# A nanobody against a 4-fold beta flower protein

This site on a 4-fold beta flower domain-containing protein from Campylobacterota sets acidic and basic side chains right beside leucines and prolines. A binder has to cover the greasy patches without stranding a charge or facing it with another of the same sign. All the structures here are computed and all the outcomes inferred from them, with nothing measured.

Target: MKLNFYDRNGTPYAYSEDGKTLYTFEGRPVAYIDVNDIYAFAGSHLGYFEEGSIWDHHGNMLLFTDMSRFGRGPLKPKRSLRSLKTLKTRKPLKKLKARRPIKPLKSRCWSASSPKEIFLGL

Starting nanobody: EVQLVESGGGLVQAGGSLRLFCAASGFTVSDYDVAWLRQAPGKRREWVALIYNNGVTTYADSVKDRFTISRDNAKNTVSLQMNSLKPEDTAIYFCARLEFSGPPLWGQGTQVTVSS

Computed backbone of the complex, before any changes:
């Protein structure tokens, strides 16, 4: 399953070609999807993948896709054209997953955190 | 031991230029994604520029077209060329090596002060 993930400005931030591993368009592997949970390779829980969108630990939307459900979360902008994909770097081994937190109710707000803060620790 | 050491900071007049250096020891800099961040007094640290191991670069909107991140593999350094400096660029500048196994590895920082 191919997915493109767009930020609050409609700019493509990340993609997945198999519906499991997320990469930046610059080729860095940043996270993986396990059913409805998003994990860093270090094992920390980053958020939830539900209804075609990524939601943070406050129930706020971080990223959305073409499959994002209409009328859920904040008003979504028009999506920009996808960036060209750079050659992927080798993904690291998955470390032991942290305990899954209790999932919050979904809001109509964008996350206060940026994708770089969540996925890169920047 | 693995470490990053920033240098090249100082006092500069608005409109001037400054070049920062991040010297890596204990690892090959081109094997990693490396970022520059900055922290002004009383503010949170903010991302400035990133160079990926494949050489692709990205910039924060506030510094785009004024700052250039580059890598010198022979010297095992990453640098940040800062042109058209503004007082708002005054901060401690840090380089960071991105990690897959945990938080980024940070340097100690170098002070940049831009006077009006």
């Amino acid at each position: 399953m191919k997915l493109n993930f767009y930020d609050r400005n409609g700019t493509p931030y990340a993609y997945s070609e198999d519906g499991k591993t997320l990469y930046t368009f610059e080729g860095r592997p940043v996270a993986y999807i396990d059913v409805n949970d998003i994990y860093a390779f270090a094992g920390s829980h980053l958020g939830y993948f539900e209804e075609g969108s990524i939601w943070d630990h406050h129930g706020n939307m971080l990223l959305f896709t073409d499959m994002s459900r209409f009328g859920r979360g904040p008003l979504k902008p028009k999506r920009s054209l996808r960036s060209l994909k750079t050659l992927k770097t080798r993904k690291p081994l998955k470390k032991l997953k942290a305990r899954r937190p209790i999932k919050p109710l979904k809001s109509r707000c964008w996350s206060a955190s940026s994708p770089k803060e969540i996925f890169l620790g920047l | 031991e693995v470490q990053l050491v920033e240098s090249g900071g100082g006092l500069v007049q608005a409109g001037g230029s400054l070049r920062l250096f991040c010297a890596a020891s204990g690892f090959t800099v081109s094997d990693y994604d490396v970022a520059w961040l900055r922290q002004a007094p009383g503010k949170r640290r903010e991302w400035v520029a990133l160079i990926y191991n494949n050489g692709v670069t990205t910039y924060a909107d506030s510094v785009k077209d004024r700052f250039t991140i580059s890598r010198d593999n022979a010297k095992n350094t990453v640098s940040l060329q800062m042109n058209s400096l503004k007082p708002e660029d005054t901060a401690i500048y840090f380089c960071a090596r991105l990690e897959f196994s945990g938080p980024p590895l940070w340097g100690q920082g170098t002070q940049v002060t831009v006077s009006s």

Numbering runs sequentially along each chain, not by an antibody scheme. Edited residues belong to the binder, and the residues they touch belong to the target.

## CDR3 and the neighbouring CDR2 face

The first mutant combines L50Q, G102N and P104F. L50 grazes target L120, G102 grazes A42, and P104 rests on G121. These edits are predicted to yield a far looser binder than the start, with no reliable placement. Phenylalanine may be too bulky for proline's spot, but there are no contacts to check.

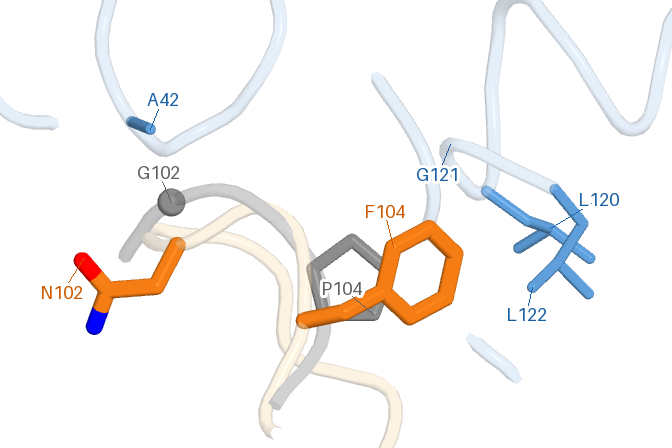
P104F and G102N, laid onto the earlier pose near target A42, L120, G121 and L122, with old side chains gray, new ones orange and target residues blue. Throughout, dashed lines are the polar contacts of just the one model drawn; the description keeps to bonds found in a majority of the models.

Next the binder is altered by F100Y and G102D. F100 lies against target R28, P29 and P92 and shares a backbone hydrogen bond with A42, which G102 skims. The modelled grip is loosened. Y100 shifts toward V30 and L120, and D102 forms a salt bridge with K95, perhaps too little to repay the lost backbone bond and CDR2 contacts with E26.

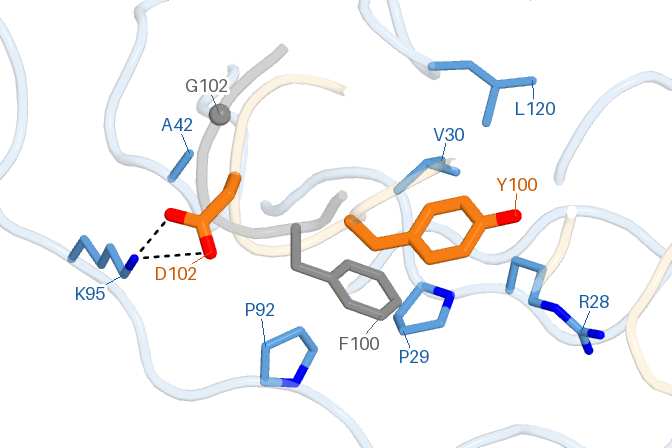
F100Y and G102D with target R28, V30, K95 and L120.

Then come Y52K, T58K and G102I. Y52 hydrogen-bonds to target E26 and leans on R28, T58 also touches E26, and G102 is near A42. Next to the start, this variant is predicted to bind far worse and finds no convincing pose. Lysines might suit E26, but R28 alongside could repel them.

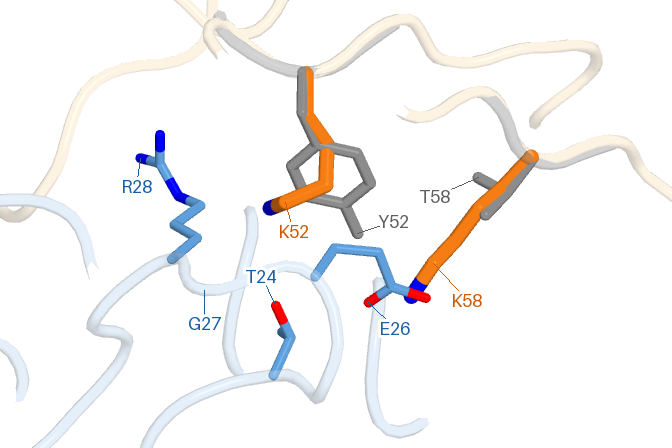
Y52K and T58K, laid onto the earlier pose beside target E26 and R28.

L98I, E99D and F100Y rework CDR3. L98 touches target R28, L120 and L122, E99's backbone bonds to R28, and F100 covers R28, P29 and P92. With these edits the predicted hold tightens, and they are carried forward. I98 keeps L120, D99 has no lasting contact, and Y100 spans R28, V30 and L120, while binder N53 gains a hydrogen bond to R28 and binder W47 one to E117. Tyrosine also appeared in a losing mutant, so the combination probably matters.

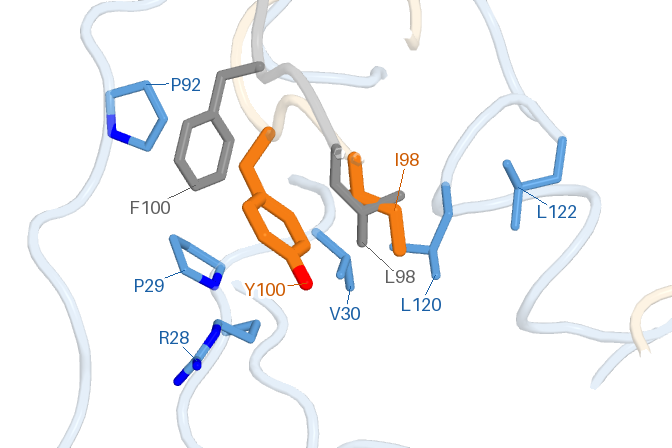
F100Y and L98I with target R28, V30, L120 and L122.

## CDR2 near target E26 and K116

The next mutant carries V56I, T57K and T58D. V56 and T57 now make no stable contact, and T58 brushes target K116. The edits yield a tighter predicted binder, which becomes the best design so far. D58 pairs with K116, binder L50 settles against the same lysine, I56 just reaches E26 and T86, and K57 stays unengaged. The salt bridge plausibly helps, despite bringing an acid close to E26.

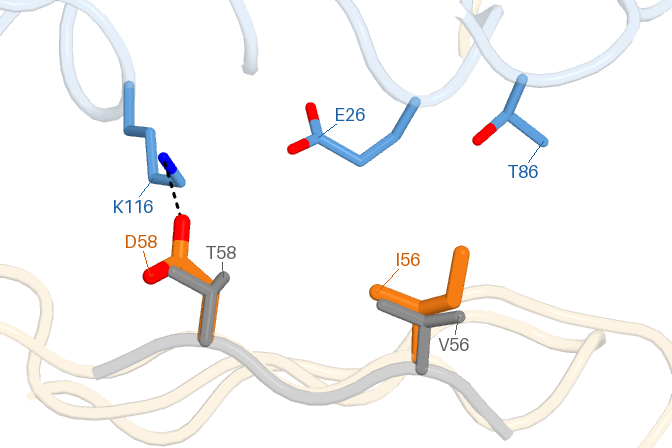
T58D and V56I with target E26, T86 and K116.

The binder is then altered by N54S, Y100E and S101T. N54 skims target R28 and T86, Y100 covers R28, V30 and L120, and S101 touches P92 while its backbone bonds to K95. The computed grip is greatly loosened, with no dependable pose. Glutamate is probably a poor cover for that hydrophobic patch.

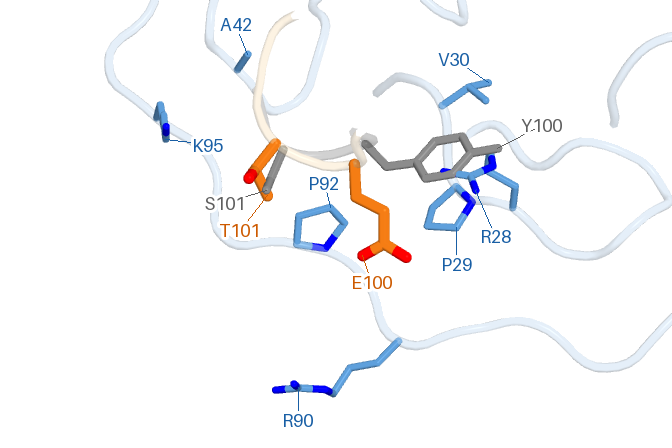
Y100E and S101T with target R28, V30, P92 and K95.

Another mutant has N54T, D58S and G102N. D58 holds the salt bridge to target K116, while N54 lightly touches R28 and T86, and G102 grazes A42 and K95. Next to the best design so far, it is predicted to bind worse. N102 hydrogen-bonds to K95 and T54 stays marginal, but S58 only skims K116 and binder S101 leaves P92. Leaving K116 without an acidic partner is a likely cost.

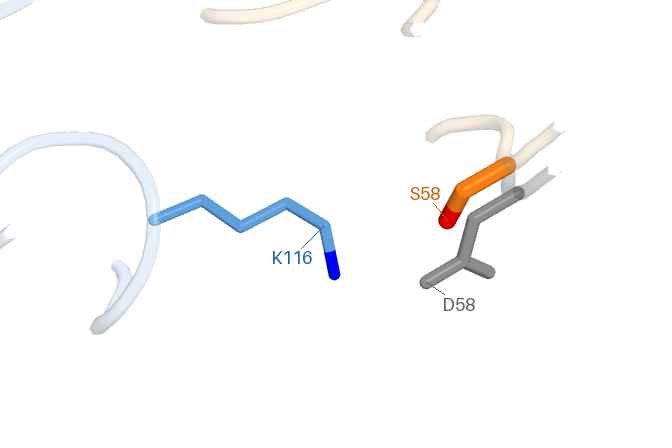
D58S beside target K116.

N53D, Y100L and S101T change the hydrogen-bond partner of target R28, the ring over R28, V30 and L120, and the serine at P92 and K95. With them present, the modelled hold loosens. D53 makes a salt bridge to R28 and T101 keeps serine's contacts, but L100 touches only P29 and V30. Leucine seems unable to span the patch.

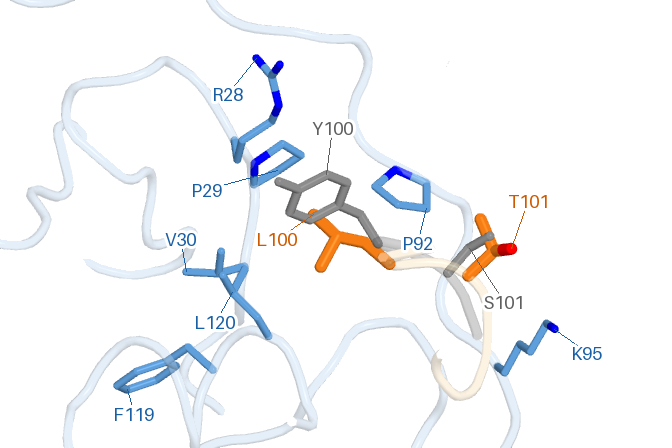
Y100L and S101T with target R28, P29, V30, P92 and L120.

I56V, D58T and Y100F restore three starting residues. I56 skims target E26 and T86, D58 pairs with K116, and Y100 covers its usual patch. The reversions yield a far looser predicted binder. F100 keeps tyrosine's contacts, but V56 loses touch, the K116 salt bridge goes, and binder S101 leaves P92. The damage may be shared among these changes.

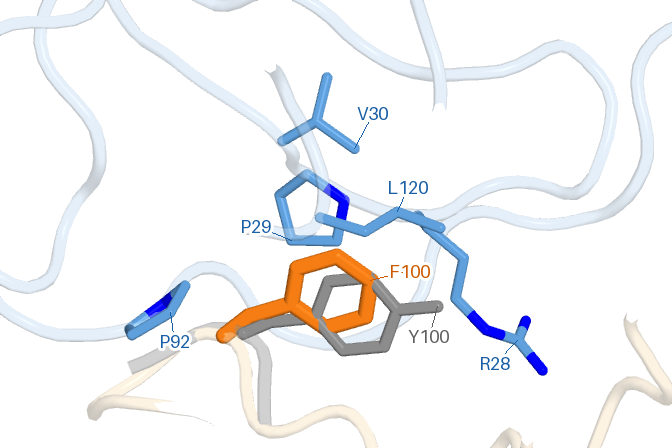
Y100F with target R28, V30 and L120.

Now the binder is altered by L50E and D58T. L50 rests against target K116, and D58 pairs with that lysine while sitting close to E26. The predicted grip is tightened, making this the best design so far. E50 takes over the salt bridge, and neutral T58 only grazes E26. In the binder's framework, R44 pairs with E117 and R45 bonds to the L122 backbone, though W47 loses E117 and, in CDR2, Y52 loses its bond to E26. Moving the acid likely satisfies K116 with less repulsion from E26.

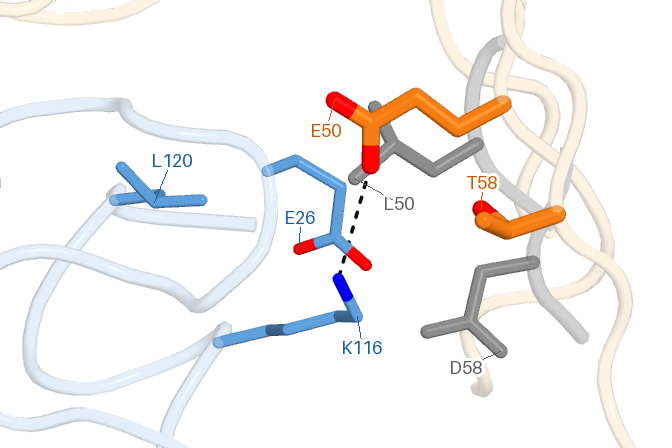
D58T and L50E with target E26, K116 and L120.

## The loops around target R28

N53Y, I56N and Y100N follow. N53 bonds to target R28, I56 now rests on T86, and Y100 covers R28, V30 and L120. Next to the best design so far, this variant is predicted to bind far worse. Y53 turns to T89, N56 hardly reaches T86, and N100 keeps only R28. Lost hydrophobic cover probably outweighs a new salt bridge from binder E50 to R28.

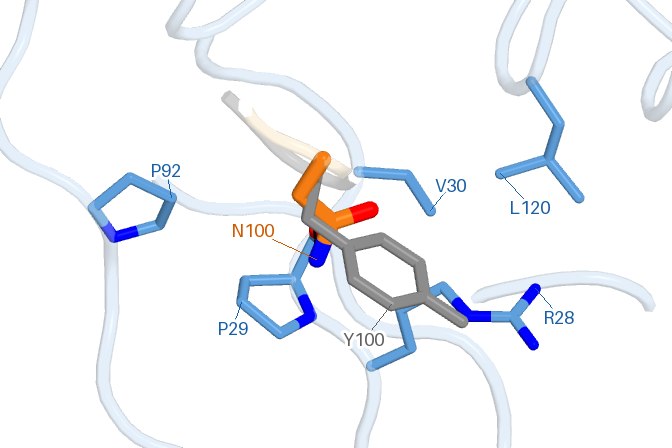
Y100N with target R28, V30 and L120.

Y52Q and Y100F replace the tyrosines lying on target E26 and R28 and on R28, V30 and L120, respectively. With both present, the computed hold loosens sharply. Yet both replacements keep those contacts, and Q52 adds a hydrogen bond to R28. Binder R44 loses S113 and I56 loses T86, but that hardly explains so large a drop.

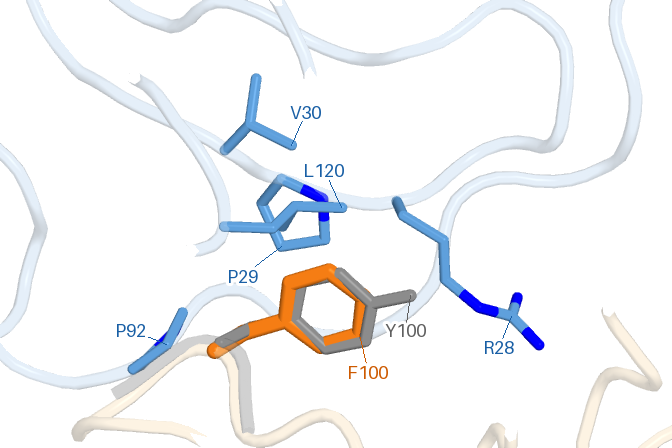
Y100F with target R28, P29, V30 and L120.

The next edits are D33Q, A35F and S101D. D33, in CDR1, forms a salt bridge with target R28, A35 grazes L122, and S101 meets P92 and K95. They yield a far looser predicted binder. F35 reaches K116, L120 and L122, and D101 pairs with K95, but Q33 offers R28 only a hydrogen bond, and binder Y52 and N53 let go of it. Dismantling the cradle around R28 is the likely cost.

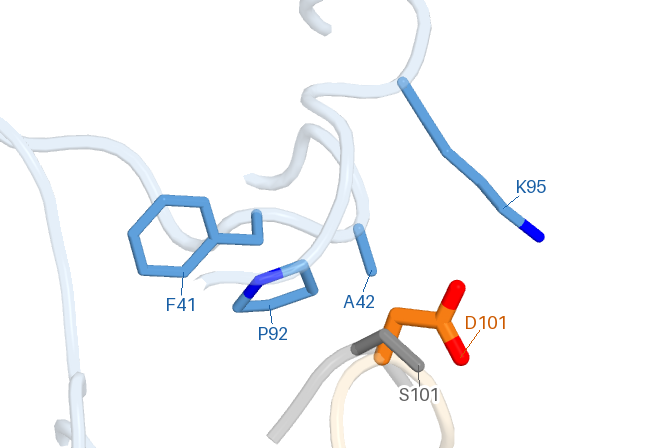
S101D with target A42, P92 and K95.

The binder is next altered by I56V, Y100F and S101F, at residues touching target T86, the R28, V30 and L120 patch, and P92 and K95, respectively. Its modelled grip is much loosened. V56 moves to E26, F100 loses L120, and F101 lies on P92 and K95 without the backbone bond. The added ring may displace CDR3.

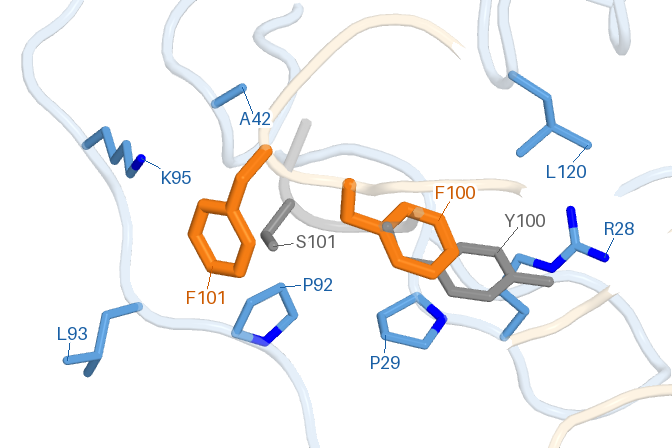
Y100F and S101F with target R28, P92, K95 and L120.

D33Q, I56L and Y100F change the acid on target R28, the contact with T86, and the ring over R28, V30 and L120. This variant is expected to bind far worse than the best design so far. Q33 only brushes R28 and L120, L56 shifts to E26, and F100 keeps its contacts. The missing salt bridge is again suspect, though tyrosine's hydroxyl may matter in ways the contacts don't show.

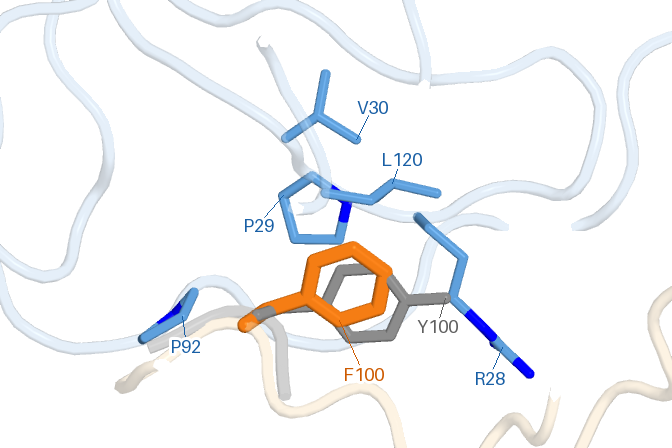
Y100F with target R28, V30, P92 and L120.

Y52W and Y100E again replace the two tyrosines flanking target R28, one also touching E26, the other V30 and L120. Given these edits, the predicted hold loosens greatly, and no credible pose emerges. Tryptophan may crowd its site, and glutamate again seems ill suited to the greasy patch.

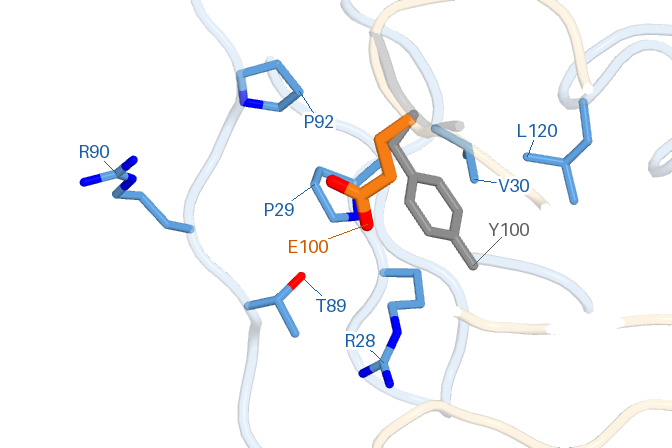
Y100E, laid onto the earlier pose near target R28, V30 and L120.

Y52N and Y100V shrink those same residues, over target E26 and R28 and over R28, V30 and L120. They yield a far looser predicted binder. N52 disengages, V100 touches only R28 and P92, and the bonds from binder E50 to K116 and N53 to R28 vanish. Small side chains probably cannot fill the space around the arginine.

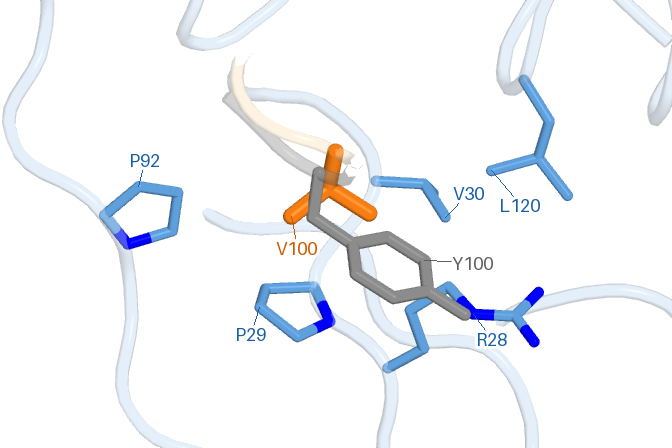
Y100V with target R28, V30, P92 and L120.

## The whole interface

The best design overall carries L50E, V56I, T57K, L98I, E99D and F100Y, with threonine back at 58. It is predicted to bind far better than the start, with a confidently modelled interface.

Final nanobody: EVQLVESGGGLVQAGGSLRLFCAASGFTVSDYDVAWLRQAPGKRREWVAEIYNNGIKTYADSVKDRFTISRDNAKNTVSLQMNSLKPEDTAIYFCARIDYSGPPLWGQGTQVTVSS

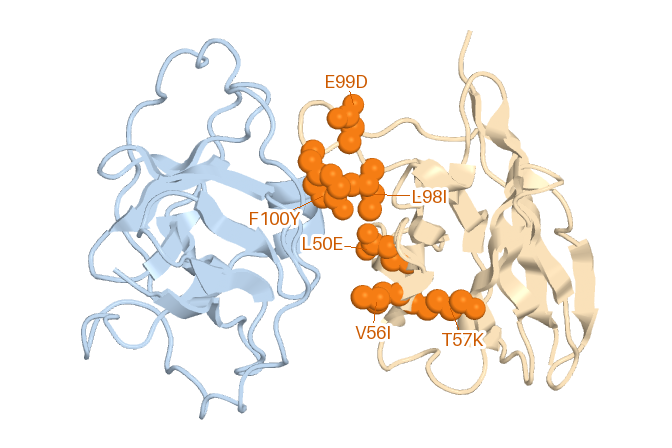
The final complex, with the target pale blue, the binder pale orange, and side chains that differ from the start as orange spheres.

No mutant isolates a single edit, so the preferences for individual positions are inferences. The predictions favor surrounding target R28 with an acid at binder position 33, a hydrogen-bonding asparagine at 53, and tyrosines at 52 and 100, the latter also covering V30 and L120. They favor an acid for target K116, better placed at binder 50 than at 58 near E26. Target L120 and L122 suit hydrophobic cover, supplied by binder L37, I98, P104 and W106. Binder I56 on T86, S101 at P92 and K95, and framework R44 and R45 at E117 and the L122 backbone complete the interface.

The predictions argue against neutralizing binder D33, replacing either tyrosine, or leaving target K116 unpaired. They also give no support to chasing target K95 with new acids or amides in CDR3, since those bonds form only in mutants predicted to bind worse.